A tyrosine on a helix, next to a strand that offers its backbone for pairing, marks this site on a DUF1694 domain-containing protein from Priestia.

Target sequence: MSDQLEEYLERGMYGAKETKRDERRYFLTALRENIELALKKGQVMKKDAAKIKPLLKKVKDGHLFLNGSLSYSYLSPYIQAANQHKVPFTIVQNLEADTDIGLVLTGSEGSLERDIFLD

Starting design, an 81-residue minibinder: MTREQAIAIARRLLREMRDDPVLAALDLSRPRPVEDEDGDWYVRFFNPEDPALSAEIYVSGAVRPLSPEDEVYLDDLEELQ

Folding the sequences together gives this model.
């Protein structure tokens, strides 16, 4: 009886919570399974929002997450693109975890089996 | 961090970005703050001309989302370290 309760508490509190927290910190609050597209910070700094506009146009229940450590001049083309397609966005500030992700687009077509990065 | 701190941080960030026309159109007088389970905050502001258009700031500070009291609920973290 006590063994199963202790196992339940350990799995529920330690493993799943820690994994999801690390994942959310890396992916700008998103879970990997919900991500349709991710760009590294260096890709965002090129200001080529055209790379994400086709997906912004077709995404269902889309949400754009932006790395707030980048100055707004790098984020602005993506913010304007999201606004044009009525996709909500979140600017992610003050995360303690170190990440090289610059933006994440989530949606209903997210999948762990598909590559989410662009070259 | 407190609700008021998170709102203040989010407003400050958006004021610093007011040169962006999308962000300049938001009504900063009416924040919608939501706390997550880790004690961090989402703060959303809406465009009053089109409420489907909004911006959200996720604020995570130096405030501990887990405290020493949280060790009571997460005993396995302490013992497994």
């Amino acid at each position: 009886m006590s063994d199963q309760l202790e196992e339940y508490l350990e799995r529920g509190m330690y493993g799943a919570k820690e994994t999801k927290r690390d994942e959310r910190r890396y992916f700008l609050t998103a879970l990997r399974e919900n991500i349709e597209l991710a760009l590294k910070k260096g890709q965002v700094m090129k200001k080529d929002a055209a790379k994400i506009k086709p997906l912004l146009k077709k995404v269902k229940d889309g949400h754009l997450f932006l790395n707030g450590s980048l100055s707004y001049s790098y984020l602005s083309p993506y913010i304007q693109a999201a606004n044009q397609h009525k996709v909500p966005f979140t600017i992610v500030q003050n995360l303690e975890a170190d990440t090289d992700i610059g933006l994440v687009l989530t949606g209903s077509e997210g999948s762990l089996e598909r590559d989410i990065f662009l070259d | 961090m407190t609700r008021e701190q998170a709102i203040a941080i989010a407003r400050r960030l958006l004021r610093e970005m007011r040169d962006d026309p999308v962000l300049a159109a938001l009504d900063l007088s009416r924040p919608r703050p939501v706390e997550d389970e880790d004690g961090d905050w989402y703060v959303r502001f809406f465009n009053p001309e089109d409420p489907a258009l909004s911006a959200e700031i996720y604020v995570s500070g130096a405030v501990r989302p887990l405290s020493p009291e949280d060790e009571v609920y997460l005993d396995d973290l302490e013992e497994l370290q």

All structures and outcomes here are computed rather than measured, with binding judged from models of the complex. Each mutant is made from, and compared with, the template, the best design so far.

Problem: What does M17Y do in the binder's first helix?

Solution: It is predicted to be harmless. Met17 rests against target Tyr72 and Ile91. Tyrosine keeps both, reaches Leu75 and hydrogen-bonds to the backbone of Leu70, but these additions bring no clear gain. Methionine stays.

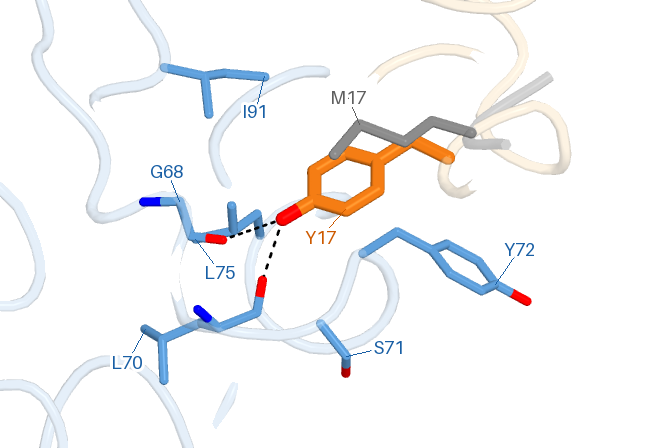
M17Y near target Leu70, Tyr72, Leu75 and Ile91, with the old side chain gray, the new one orange and target residues blue. Each close-up shows one of several predicted models, with close polar atoms joined by dashes; a bond that most other predictions lack is treated as absent in the text.

Problem: How does M17H fare at the same position?

Solution: This mutant comes out ahead in the prediction and becomes the template. Histidine keeps methionine's contact with target Tyr72 but gives up Ile91. A compact polar ring may suit this spot, though the contacts alone do not explain the gain.

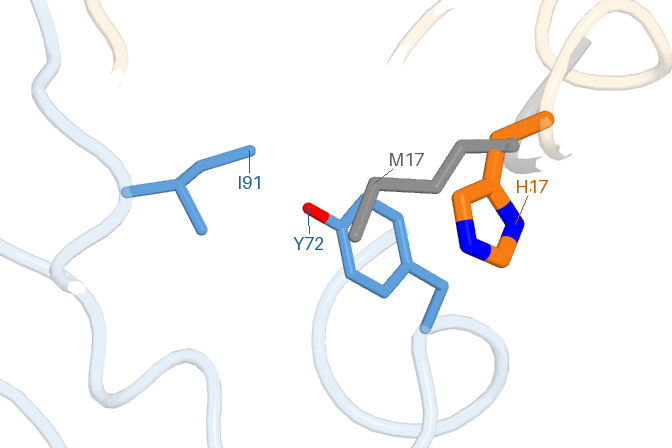
M17H with target Tyr72 and Ile91.

Problem: What follows from V22A in the binder's second helix?

Solution: It is predicted to be severely damaging and is discarded. Val22 sits against target Ile79, Gln80, Asn83 and Phe89, whereas alanine makes no lasting contact. Binder Leu23 also loses target Phe89, and binder Asp38 its salt bridge to Arg21. A lone methyl group is probably too small to cover this partly hydrophobic patch.

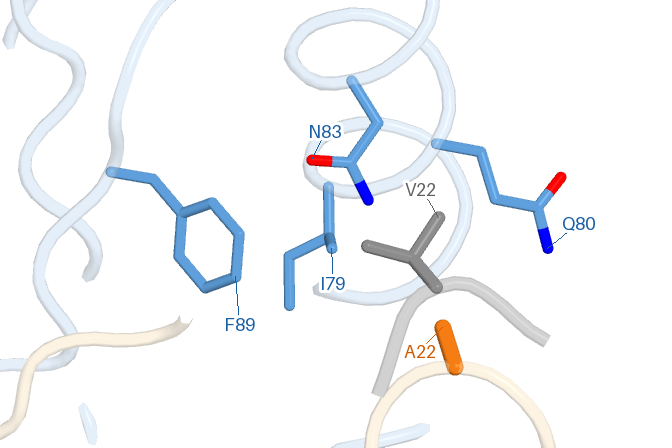
V22A with target Ile79, Gln80, Asn83 and Phe89.

Problem: What is the effect of S60G, in the loop after the binder's third strand?

Solution: The change is expected to enhance affinity and is carried forward. In the template, Ser60 touches target Asn94; glycine instead forms a backbone hydrogen bond with Gln93. Serine makes that bond in the starting model too, so glycine's flexibility may simply make it easier to maintain.

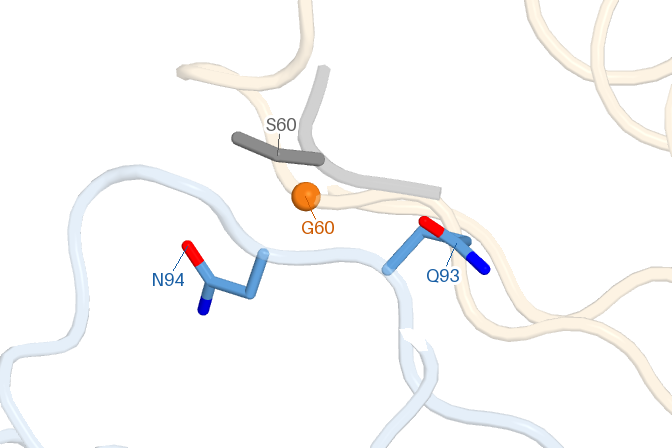
S60G with target Gln93 and Asn94.

Problem: How does L13Y affect the binder's first helix?

Solution: It is predicted to be advantageous, giving a new template. Leu13 touches only target Gln93, while tyrosine also spans Tyr72 and Ile91. The larger ring plausibly buries more nonpolar surface. Elsewhere, binder Arg44 gains hydrogen bonds to target His63 and the Phe89 backbone.

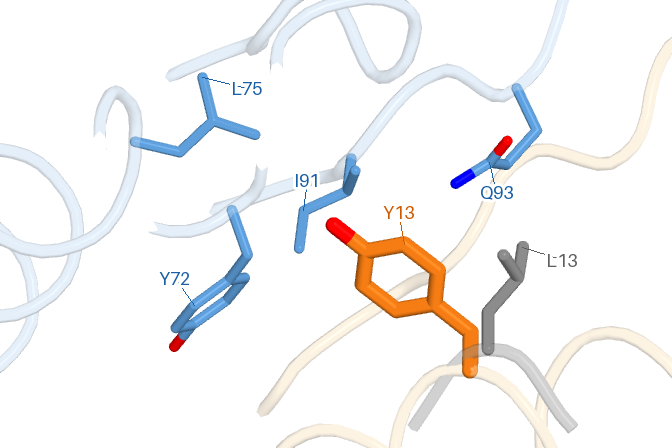
L13Y with target Tyr72, Leu75, Ile91 and Gln93.

Problem: What happens with I57D, in the binder's third strand?

Solution: The mutant falls far behind in the prediction and is dropped. Ile57 lies against target Ile91; aspartate only grazes Pro88 and Phe89, and the binder shifts position. Binder Asp36 and Tyr42 lose their bonds to target Arg24, and binder Arg44 loses the Phe89 backbone. Placing a charge against a hydrophobic side chain is the likely cost.

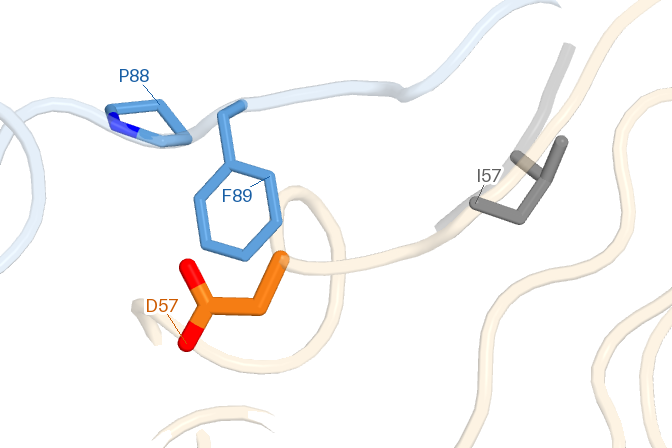
I57D with target Pro88 and Phe89, the old binder laid onto the new pose.

Problem: Does D38E, in a binder loop, make a difference?

Solution: It is predicted to be tolerated, without benefit, so aspartate remains. Asp38 forms salt bridges with target Arg21 and Arg24. The longer glutamate lies against Arg21 and keeps that bridge only. Either acid appears adequate beside these arginines.

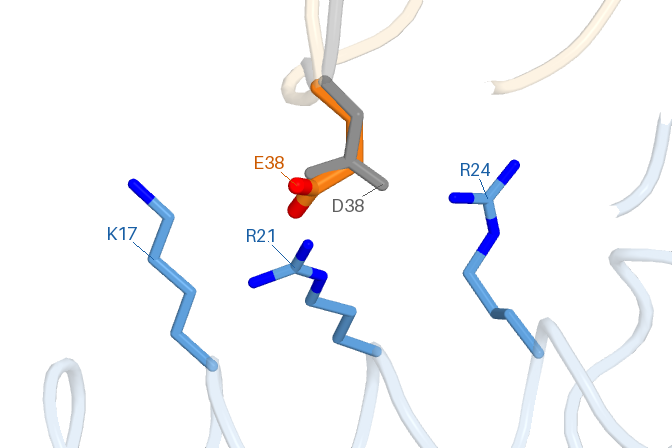
D38E with target Lys17, Arg21 and Arg24.

Problem: What comes of A62V, in the loop beyond the binder's third strand?

Solution: Predicted affinity is about the same, and the template stands. Ala62 touches target Glu96. Valine keeps this and adds both packing and a backbone hydrogen bond with Leu95, contacts that seem to count for little.

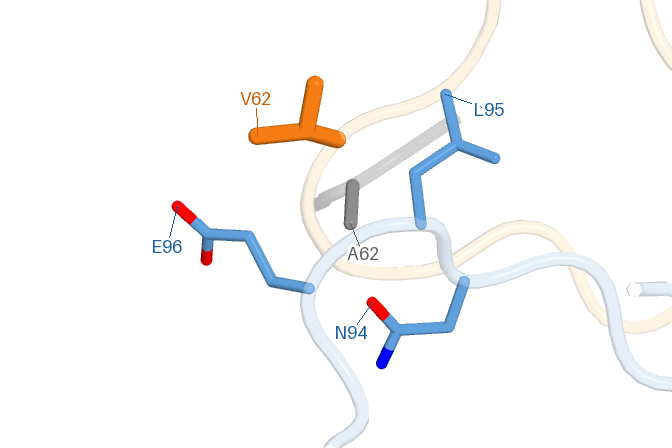
A62V with target Asn94, Leu95 and Glu96.

Problem: How does V22L compare with the template?

Solution: This change is predicted to be harmless but is not adopted. Of valine's target partners, Ile79, Asn83 and Phe89, leucine retains only Asn83. Binder Arg44 also loses target His63, and binder Leu53 loses Lys86. Leucine may supply bulk that alanine lacks, though the contacts leave unclear why these losses cost so little.

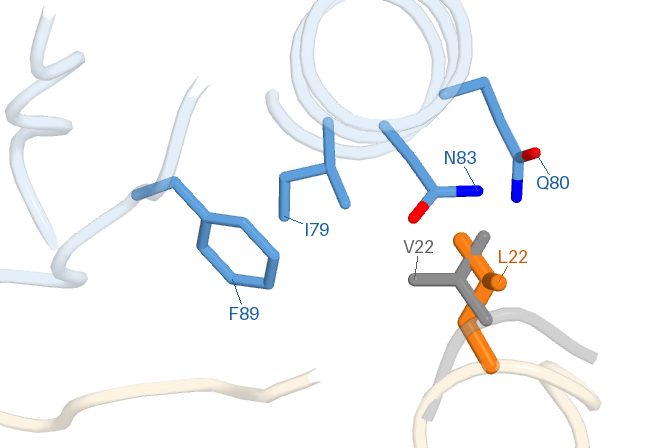
V22L with target Ile79, Gln80, Asn83 and Phe89.

Problem: What does E37N do in the binder's acidic loop?

Solution: The prediction is essentially unchanged, so glutamate stays. Glu37 only brushes target Lys20, and asparagine has no stable partner, suggesting this charge contributes little. Elsewhere, binder Asp20 gains a hydrogen bond to target Gln80.

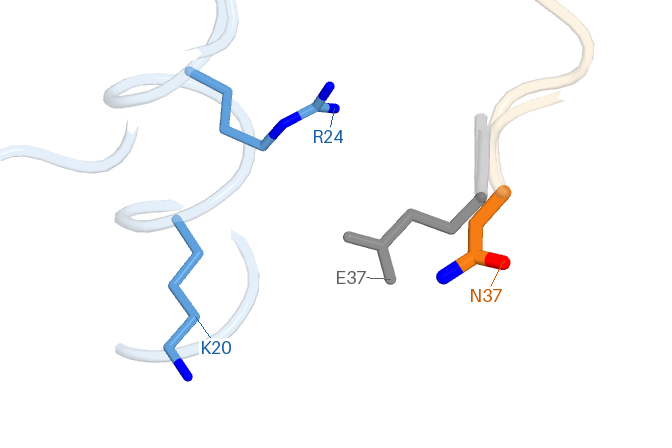
E37N with target Lys20 and Arg24.

Problem: What is the result of Y13H, in the binder's first helix?

Solution: It is expected to reduce affinity sharply, and tyrosine is kept. Histidine holds target Gln93 but loses Tyr72 and Ile91. Binder Asp20 trades target Tyr72 for Ser76, and binder Arg44 loses His63, although binder Leu53 gains Asn83. Like leucine, histidine seems too short to bridge the surface that tyrosine covers.

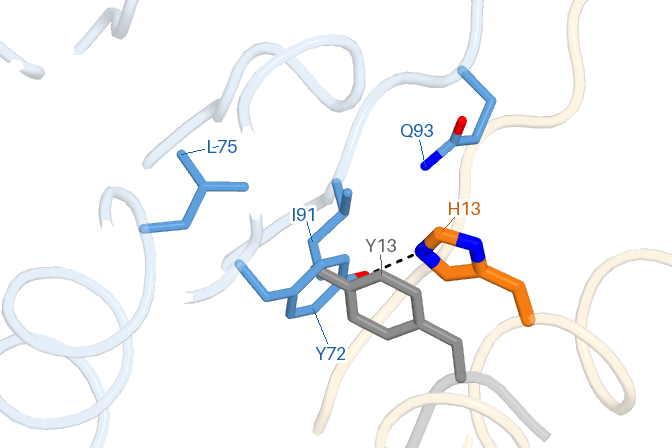
Y13H with target Tyr72, Leu75, Ile91 and Gln93.

Problem: How does H17F fare, one helical turn along?

Solution: The mutant is predicted to be very harmful and is set aside. Both rings lie against target Tyr72, and binder Asp19 now joins in. However, binder Tyr13 loses Tyr72, and binder Arg44 loses target His63 and the Phe89 backbone. Phenylalanine may disturb the neighboring Tyr13. Size alone is a doubtful explanation, since tyrosine was tolerated here in the earlier template with Leu13.

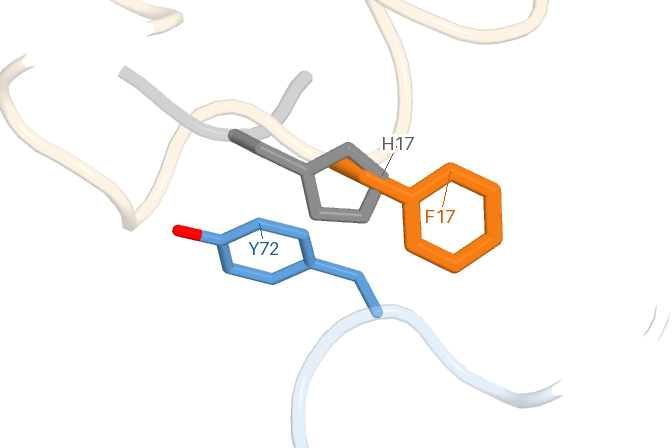
H17F with target Tyr72.

Problem: What about L53E, in the loop before the binder's third strand?

Solution: It comes out level in the prediction, leaving leucine in place. Leu53 rests on target Lys86; glutamate forms no salt bridge with that lysine and only skims Asn83. Binder Asp20 gains a hydrogen bond to target Gln80, while binder Arg44 loses its bond to His63. Leucine's contact appears dispensable.

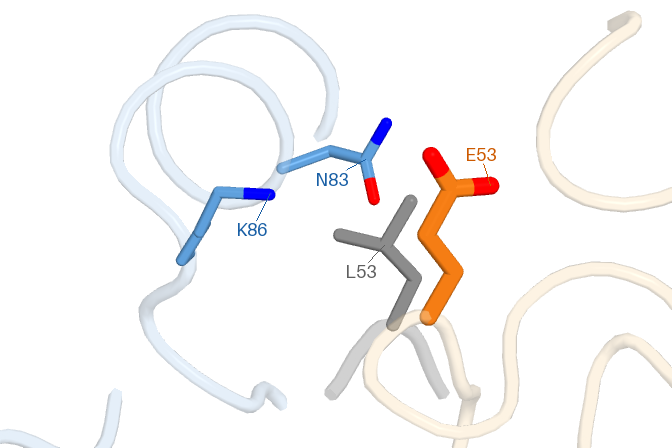
L53E with target Asn83 and Lys86.

Problem: What is the effect of A62Y in the binder?

Solution: It is predicted to be tolerated, with no gain, and alanine stays. Tyrosine makes only glancing contact with target Glu96, against which alanine sits, and binder Asp20 gains a hydrogen bond to target Gln80. With valine also neutral, position 62 seems indifferent to size.

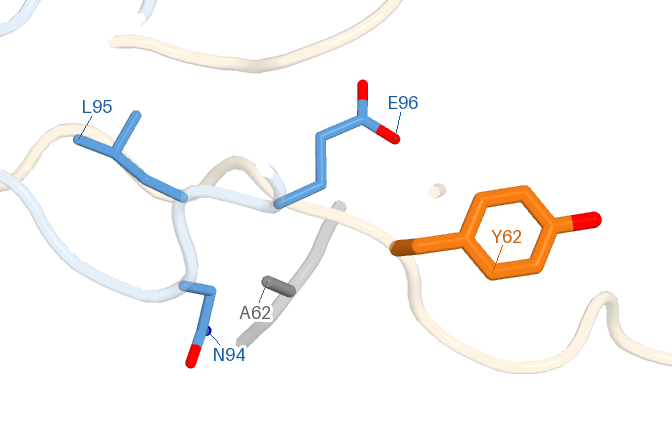
A62Y with target Asn94, Leu95 and Glu96.

Problem: What follows from D20N, in the loop after the binder's first helix?

Solution: The change is predicted to be harmful and is rejected. Asparagine preserves aspartate's packing and hydrogen bond with target Tyr72 and adds a bond to Ser76. Yet binder Tyr13 loses Tyr72, and binder Arg44 loses target His63 and the Phe89 backbone. The charged carboxylate may be the better partner for the target tyrosine's hydroxyl, helping to align the surrounding contacts.

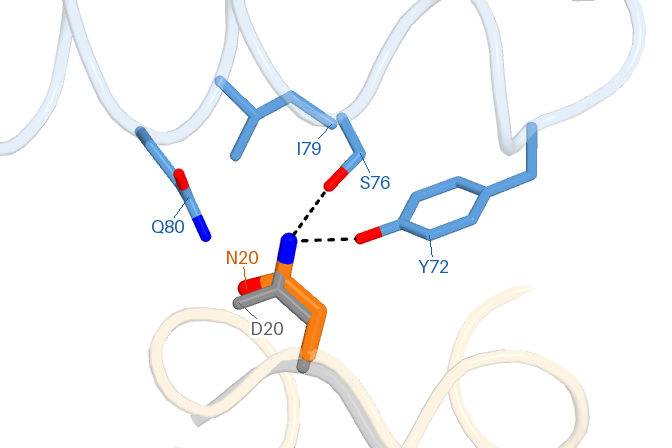
D20N with target Tyr72, Ser76, Ile79 and Gln80.

Problem: How does Y58K affect the binder's third strand?

Solution: It is expected to reduce affinity, so tyrosine remains. Lysine keeps the backbone pairing with target Ile91 and Gln93 and the packing against Thr29 and Val92, even adding a hydrogen bond to Thr29. Binder Asp20 gains one to target Ser76. But binder Asp36, Asp38 and Tyr42 all lose target Arg24, which the new positive charge may repel.

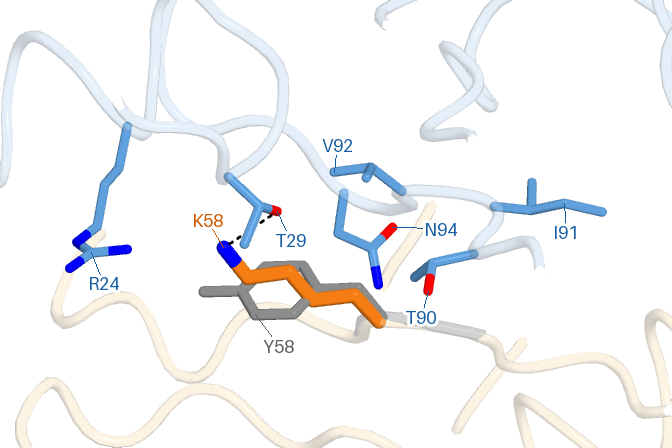
Y58K with target Arg24, Thr29, Ile91 and Val92.

The best design is L13Y/M17H/S60G, which comes out far ahead of the start in the prediction and has a confidently modelled interface.

Final sequence: MTREQAIAIARRYLREHRDDPVLAALDLSRPRPVEDEDGDWYVRFFNPEDPALSAEIYVGGAVRPLSPEDEVYLDDLEELQ

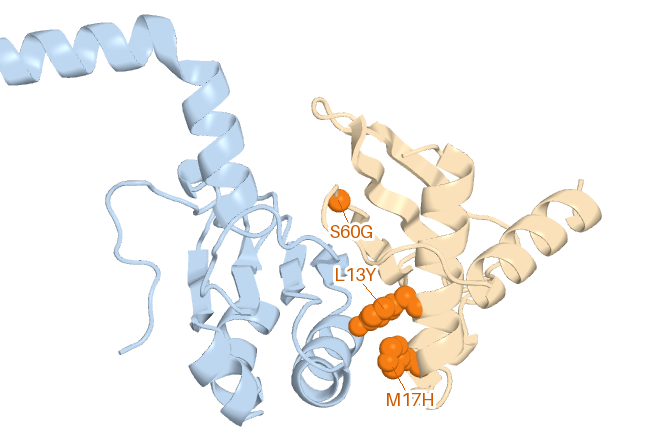
The final complex, with the target pale blue, the binder pale orange and side chains that differ from the start as orange spheres.

The predictions favor a binder strand, residues 56 to 58 followed by Gly60, that pairs with the backbone of target Phe89, Ile91 and Gln93. Along it, they prefer hydrophobic Ile57 against target Ile91 and aromatic Tyr58 over target Thr29 and Val92. Around target Tyr72, they favor a large aromatic at binder position 13, histidine at 17 and aspartate at 20. Binder position 22 appears to need a hydrophobic side chain larger than alanine, while binder Asp36, Asp38 and Tyr42 engage the target's arginines, above all Arg24.

The models argue against aspartate at binder position 57, lysine at 58, histidine at 13, phenylalanine at 17, asparagine at 20 and alanine at 22. Binder positions 37, 53 and 62 accept the changes tried, and an added contact does not by itself mean higher predicted affinity.